The starting design was a 72-residue helical minibinder set against a DUF3368 domain-containing protein from Candidatus Lokiarchaeota.

Target sequence: MVISNSSPLIQLTRLGKINYLFKLVKHINIPKAVYDEVVVKGKLKNYSEAFTIESFIKEEKIVVTNLNSFDESFYPPLSRGELEALELAKQKNELLLIDEKKARNLAQILQIEHQTTIATIFEFLISKNIDFSEYKSNLKNYAENSWVSADVIQEYIEKGEDYGR

Starting binder: DEILAWIIREARSPESIALNREYAEDRDGEMTAAELRRRLLALLGMTEATPDADAFLVWSLYFAREDEERRQ

Predicted starting complex, target first:
Amino acid sequence: MVISNSSPLIQLTRLGKINYLFKLVKHINIPKAVYDEVVVKGKLKNYSEAFTIESFIKEEKIVVTNLNSFDESFYPPLSRGELEALELAKQKNELLLIDEKKARNLAQILQIEHQTTIATIFEFLISKNIDFSEYKSNLKNYAENSWVSADVIQEYIEKGEDYGR
Amino acid sequence: DEILAWIIREARSPESIALNREYAEDRDGEMTAAELRRRLLALLGMTEATPDADAFLVWSLYFAREDEERRQ
């Protein structure tokens, strides 16, 4: 089981590759704040991935989880989605999918296991759900539709090449 | 509560900011995240087992980043 913040959920859905994540895990958990941001607000803005993610929730492939009570002053200022994603991962002791650098650094110092969207795409290659050609195409699409740096894209191209050797 | 307020004040210390900066600027990777945690906690005489130790760690990282942004 994994917990997802907004960015990995949106990006994997836009790429059409979230189904490979469903093959690797029983289901994806998201906190209520992520649901509100991605589905509720996304539908108001008519984003197609909002409707797709809503259908995965109806199919119980994505589960919306309300948090148990906790002291929110434990955390410094964060977006609501990031705060709830970090706390849910802490409470469940589960892998967190998260992209934003400030939130990743918090996960790191809290010893919360976490990975980025691009690392998750690499996991699809390692698990043999996609071949190297499809992997490179996914990296190109991700680079065109995200804020990820060219250095990180090149790093993951090289990781894919090294894996295939 | 009073303990958390004290922790947040100590997380603003020049010492905690400097340690977080040292870690962030460590291009050779000589300080691991585990070592950063240990050195930060030691500033307050804390260990991993100390209640609210994680609060100090997350707030110290936050204030170090806030300080870096003000300097740029």

The binder's fourth helix lay across two stretches of the target, Ser73 to Pro77 and Lys102 to Leu110. Its third helix reached target Gln108, Ile109 and Gln111, and its first met target Ser73. All edits are to the binder, and any residue numbered 73 or higher is the target's. The structures and outcomes were computed rather than measured, so read every effect on binding as a prediction.

Round 1 tried p.Asp54Glu in the fourth helix, where the aspartate rested against target Phe74 and Leu110. Predicted binding was far weaker, and the variant could not be placed reliably. Since the charge was unchanged, the extra length may have been the problem.

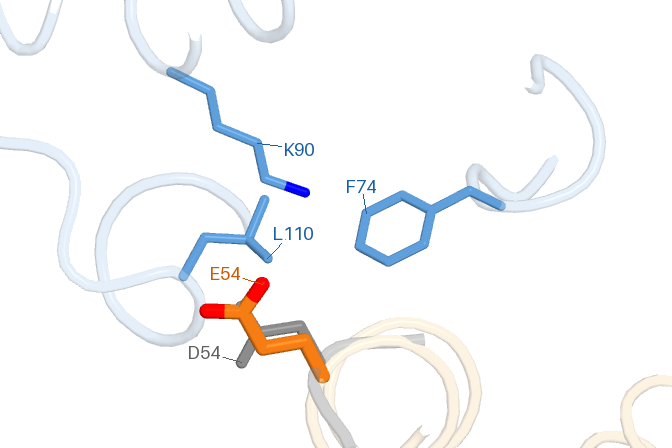
The p.Asp54Glu edit near target Phe74, Lys90 and Leu110, with the old side chain gray, the new one orange and target residues blue. Here and below, any dashes link polar atoms that lie close in one sampled model; the description keeps to bonds found in a majority of the models.

In round 2, p.Arg65Lys replaced a fourth-helix arginine that only grazed target Lys102 and Asn105. It scored about level with the start. The lysine made no lasting contact, and the swap left a positive charge beside the target's lysines.

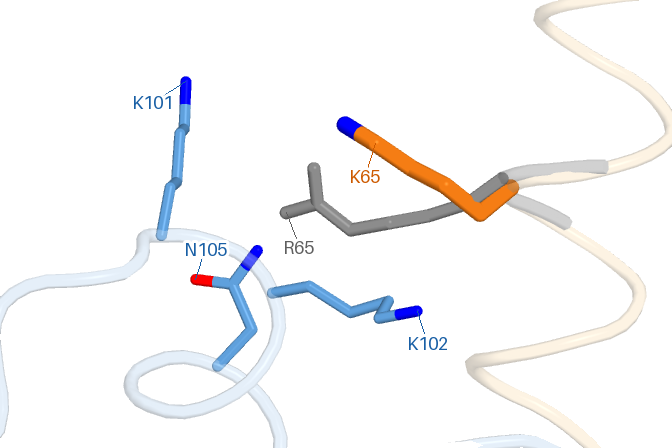
The p.Arg65Lys edit with target Lys101, Lys102 and Asn105.

Round 3 returned to the aspartate against target Phe74 and Leu110 with p.Asp54Pro. This came out behind the start in the prediction, with no dependable binding geometry. Proline removes the carboxylate and constrains the backbone, and either might have mattered.

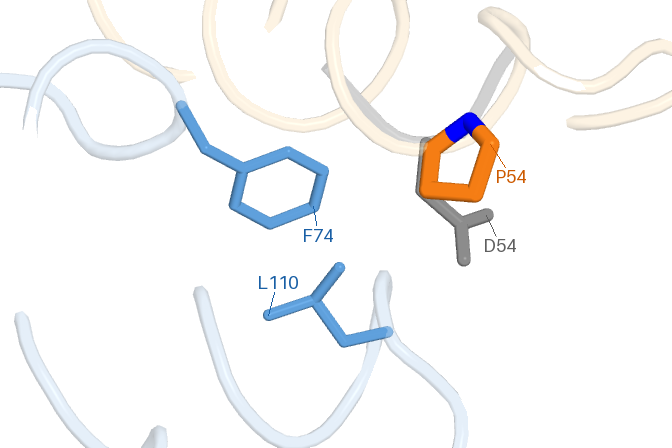
The p.Asp54Pro edit beside target Phe74 and Leu110.

Round 4 made p.Tyr62Leu in the fourth helix, where the tyrosine lay on target Pro76 and Pro77. The edit was predicted to impair binding severely, and the variant's placement was uncertain. Aromatic rings stack well on prolines, so leucine probably lacked the flat face this loop suits.

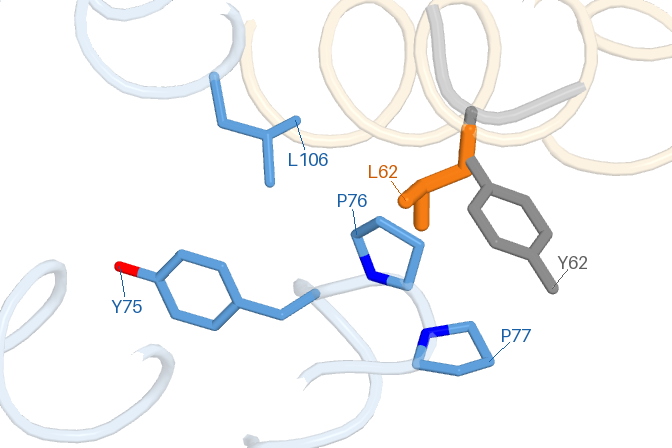
The p.Tyr62Leu variant laid onto the earlier design's pose, with target Tyr75, Pro76, Pro77 and Leu106.

In round 5, p.Leu61His changed a fourth-helix leucine nestled against target Asn105, Leu106 and Ile109. It scored below the start. No trustworthy pose emerged, but a polar ring plausibly fits this largely hydrophobic patch poorly.

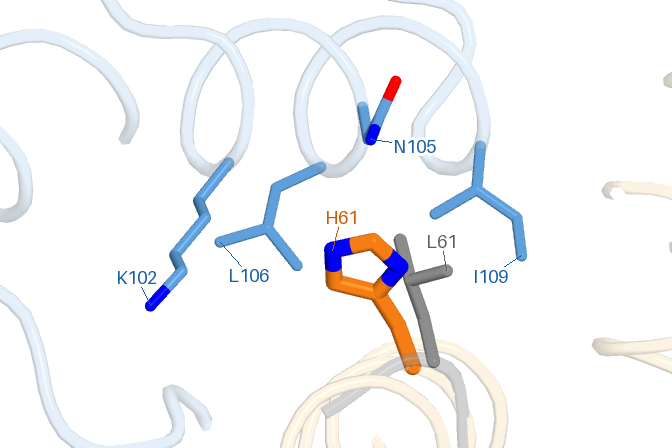
The p.Leu61His variant overlaid on the earlier pose, with target Lys102, Asn105, Leu106 and Ile109.

Round 6 moved to the third helix with p.Arg37Glu. The arginine hydrogen-bonded to the backbone of target Ile109 and to Gln111, which it also leaned on. Predicted binding was much weaker, and the complex was poorly defined. Glutamate is shorter and cannot normally donate hydrogen bonds, which may explain the loss.

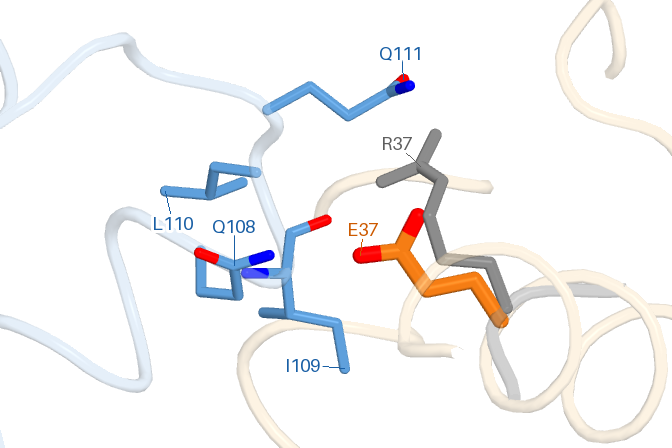
The p.Arg37Glu variant superposed on the earlier pose, with target Gln108 through Gln111.

Round 7 tested p.Leu61Val, again at the leucine touching target Asn105, Leu106 and Ile109. It scored far above the start and became the best design so far. Valine kept the same partners, while binder Leu36 gained contact with target Ile109 and binder Tyr62 with target Lys102. Binder Trp59 lost its hydrogen bond to the target Ser73 backbone. The smaller side chain may have let the surrounding helices settle closer.

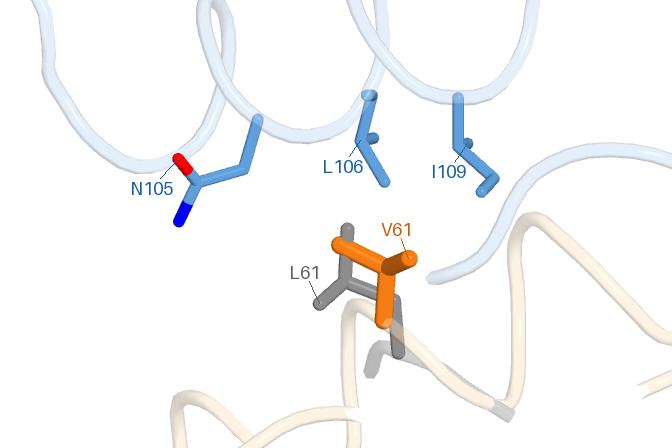
The p.Leu61Val edit against target Asn105, Leu106 and Ile109.

On that background, round 8 added p.Ala33Val, at a third-helix alanine touching target Gln108. The edit was predicted to improve binding and was carried forward. Valine reached both Gln108 and Gln111, probably covering surface that a lone methyl group could not.

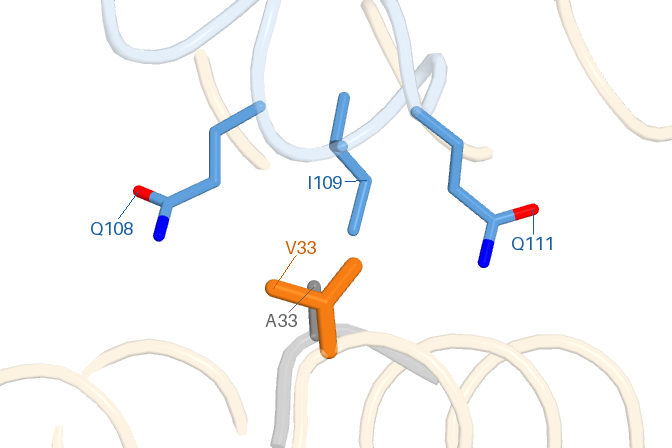
The p.Ala33Val edit with target Gln108, Ile109 and Gln111.

In round 9, p.Tyr62Phe removed the hydroxyl from the ring on target Pro76 and Pro77. Predicted binding hardly changed, and tyrosine stayed. Phenylalanine contacted both prolines and target Lys102. Taken with the leucine result, this suggests that the ring mattered much more than its hydroxyl.

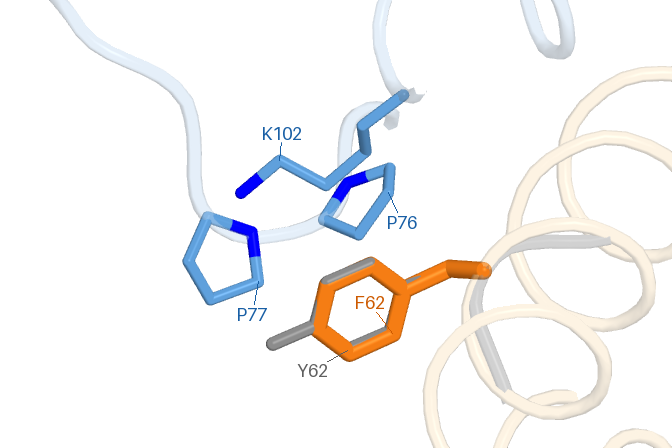
The p.Tyr62Phe edit beside target Pro76, Pro77 and Lys102.

Round 10 tried p.Val61Tyr at the valine seated on target Asn105, Leu106 and Ile109. It scored far below the best design so far. Tyrosine touched and hydrogen-bonded to Asn105 but lost Leu106 and Ile109. Binder Trp59 regained its bond to target Ser73, while binder Arg37 and Arg65 lost their packing against target Ile109 and Lys101, respectively. The ring was probably too bulky for the site.

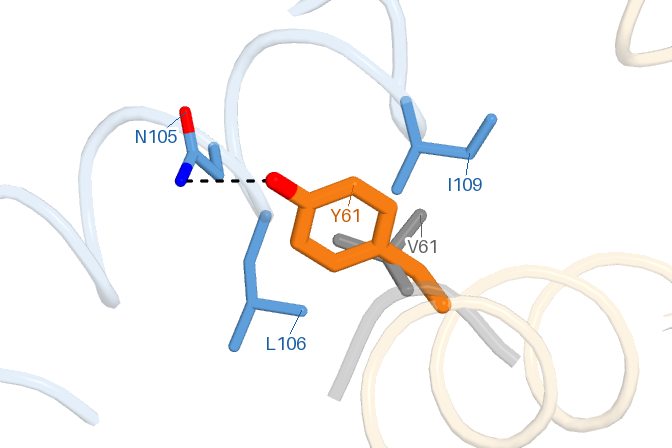
The p.Val61Tyr edit against target Asn105, Leu106 and Ile109.

Round 11 made p.Arg65Leu. By then the arginine lay against target Lys101, putting like charges close together. The variant came out ahead in the prediction and became the best design so far. Leucine settled against target Lys102 and Asn105, binder Glu68 formed a salt bridge with Lys101, and binder Trp59 recovered its bond to the Ser73 backbone. Leucine likely relieved repulsion and added nonpolar packing, which lysine had not offered in the starting design.

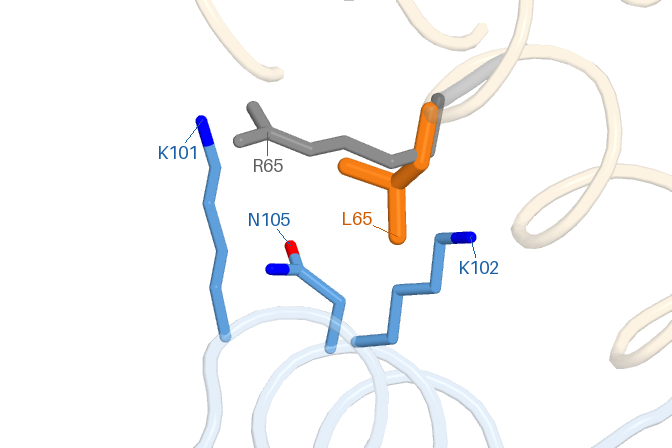
The p.Arg65Leu edit with target Lys101, Lys102 and Asn105.

In round 12, p.Ser60Ala altered a fourth-helix serine with no persistent target contact. The prediction was essentially unchanged, and the edit was left out. Alanine did not engage the target either, and its greater helix propensity brought no evident benefit.

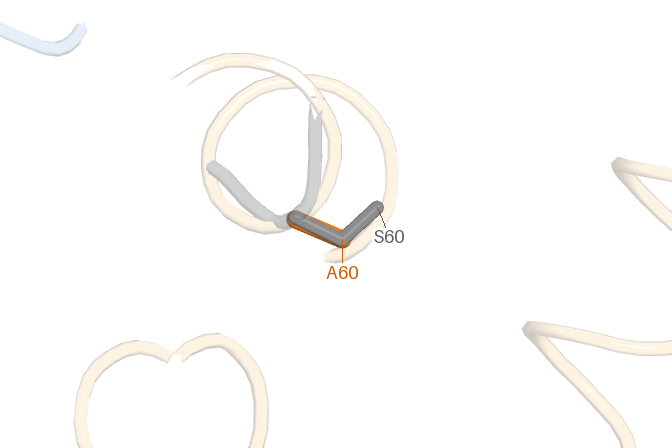
The p.Ser60Ala edit, with no target residue close enough to be drawn.

Round 13 tested p.Arg37Leu, at the arginine that touched and hydrogen-bonded to target Ile109 and Gln111. Predicted binding was far weaker. Leucine still touched both but made no hydrogen bonds, and contacts from binder Val33 to target Ile109 and binder Asp54 to target Leu110 disappeared. Together with the glutamate result, this points to a need for a long hydrogen-bond donor.

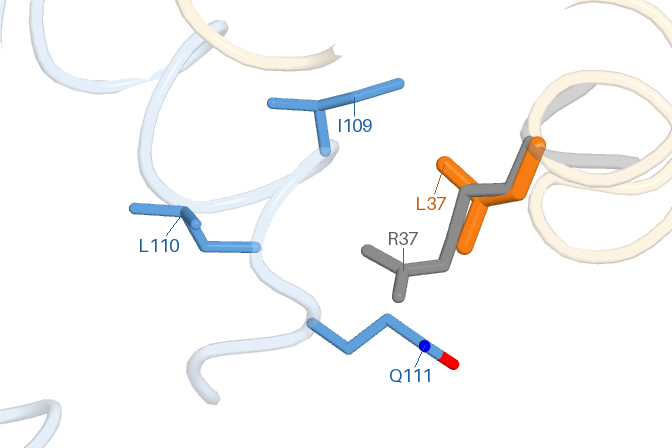
The p.Arg37Leu edit near target Ile109, Leu110 and Gln111.

Round 14 brought p.Ala34Arg, where a third-helix alanine just brushed target Gln111. It scored on a par with the best design so far and was not kept. The arginine found no stable partner on the target, perhaps pointing into solvent.

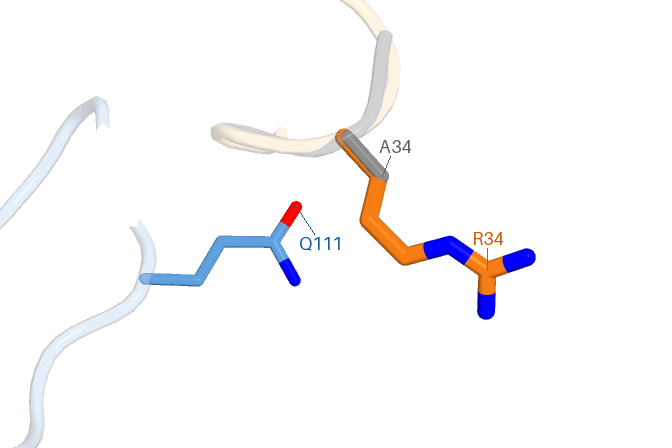
The p.Ala34Arg edit beside target Gln111.

In round 15, p.Ala55Leu enlarged a fourth-helix residue resting on target Phe74. The prediction was roughly a tie, so alanine stayed. Leucine still met Phe74, but target Ser73 lost its contact with binder Leu4 and its hydrogen bond with binder Trp59. Any gain from added bulk may have been offset there.

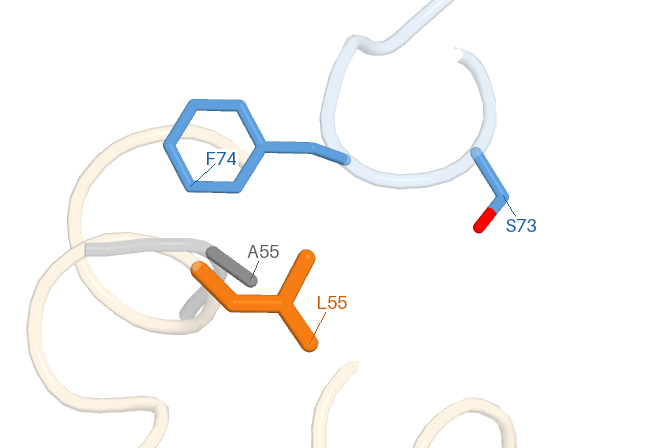
The p.Ala55Leu edit with target Ser73 and Phe74.

Round 16 reversed a fourth-helix charge with p.Glu69Arg. The glutamate, originally salt-bridged to target Lys102, now scarcely reached it. Predicted binding stayed about the same, and the edit was dropped. Arginine held no consistent contact, suggesting that this position had become peripheral.

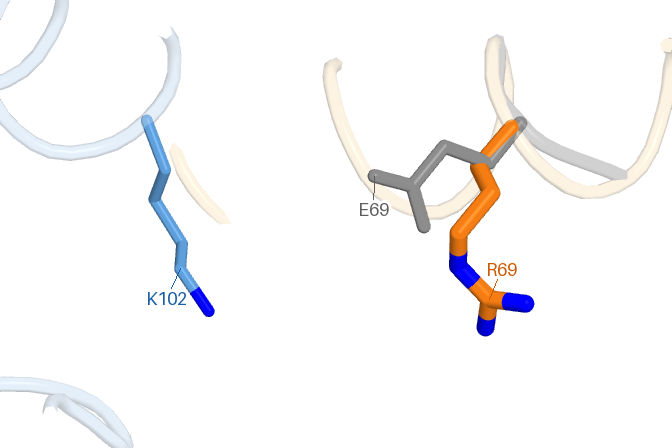
The p.Glu69Arg edit near target Lys102.

Round 17 tried p.Val33Thr at the valine, which now lay against target Gln108 and Ile109. It came out about even in the prediction, and valine was retained. The similarly shaped threonine exchanged that packing for a hydrogen bond to Gln108, apparently a fair trade.

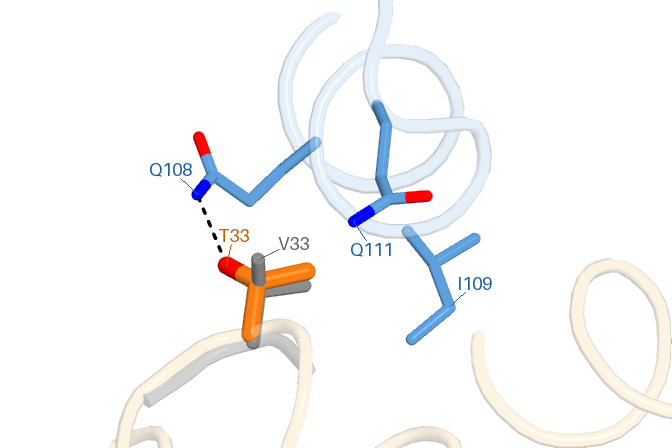
The p.Val33Thr edit with target Gln108, Ile109 and Gln111.

In round 18, p.Leu4His replaced the first-helix leucine touching target Ser73. It made little difference to predicted binding and was not adopted. Histidine kept the contact, so this spot seems to tolerate a more polar side chain.

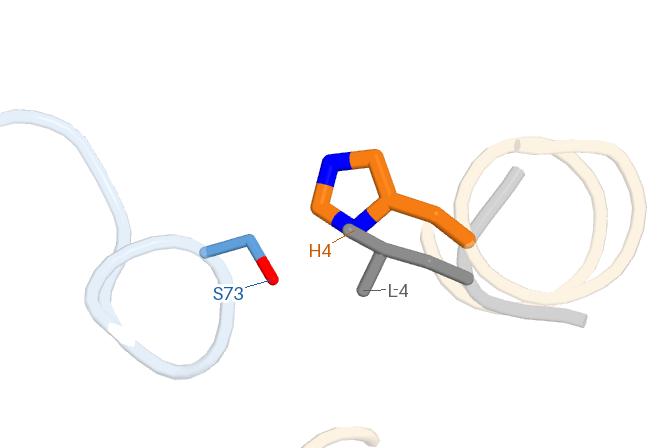
The p.Leu4His edit beside target Ser73.

Round 19 made p.Leu36Val, shortening a third-helix residue that leaned on target Ile109. It scored level with the best design so far, and leucine stayed. Valine only skimmed Ile109, but binder Tyr23 gained packing against target Gln108 and binder Val33 against target Gln111, possibly compensating.

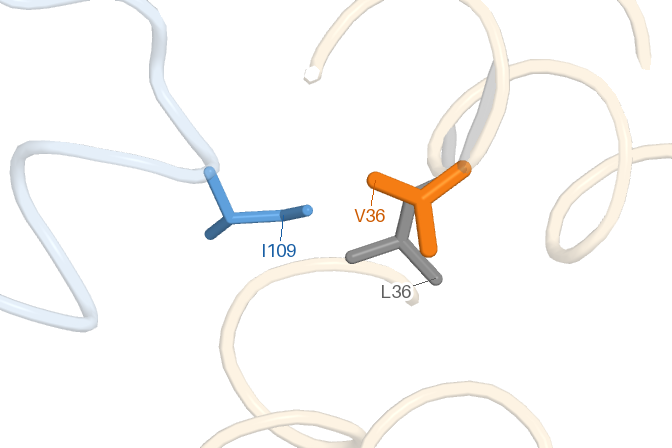
The p.Leu36Val edit near target Ile109.

The best design overall was the one from round 11, carrying p.Ala33Val, p.Leu61Val and p.Arg65Leu. Its predicted binding was far stronger than the start's, and its interface was modelled with confidence.

Final binder: DEILAWIIREARSPESIALNREYAEDRDGEMTVAELRRRLLALLGMTEATPDADAFLVWSVYFALEDEERRQ

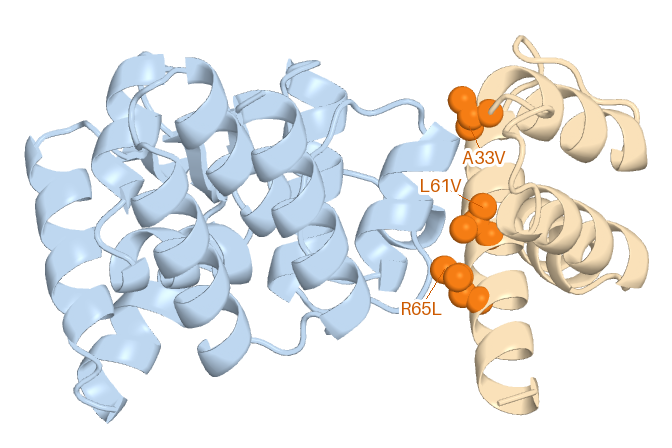
The whole final complex, with the target pale blue, the binder pale orange and side chains that differ from the start as orange spheres.

Against this target, the predictions favor a compact hydrophobic face on the binder's fourth helix. Position 61 did best as a small valine against target Leu106 and Ile109, position 62 as an aromatic ring on Pro76 and Pro77, and position 65 as an uncharged leucine, with binder Glu68 pairing with target Lys101. Aspartate was preferred at 54. Binder Leu57, Val58 and Trp59 completed this face, though none was varied. On the third helix, the predictions favor Arg37 for its hydrogen bonds to target Ile109 and Gln111, and a branched valine or threonine at 33.

Binder positions 4, 34, 36, 55, 60 and 69 each tolerated the one substitution tried. The predictions argue against bulky or polar rings at 61, losing the ring at 62, glutamate or proline at 54, and side chains at 37 that cannot donate hydrogen bonds.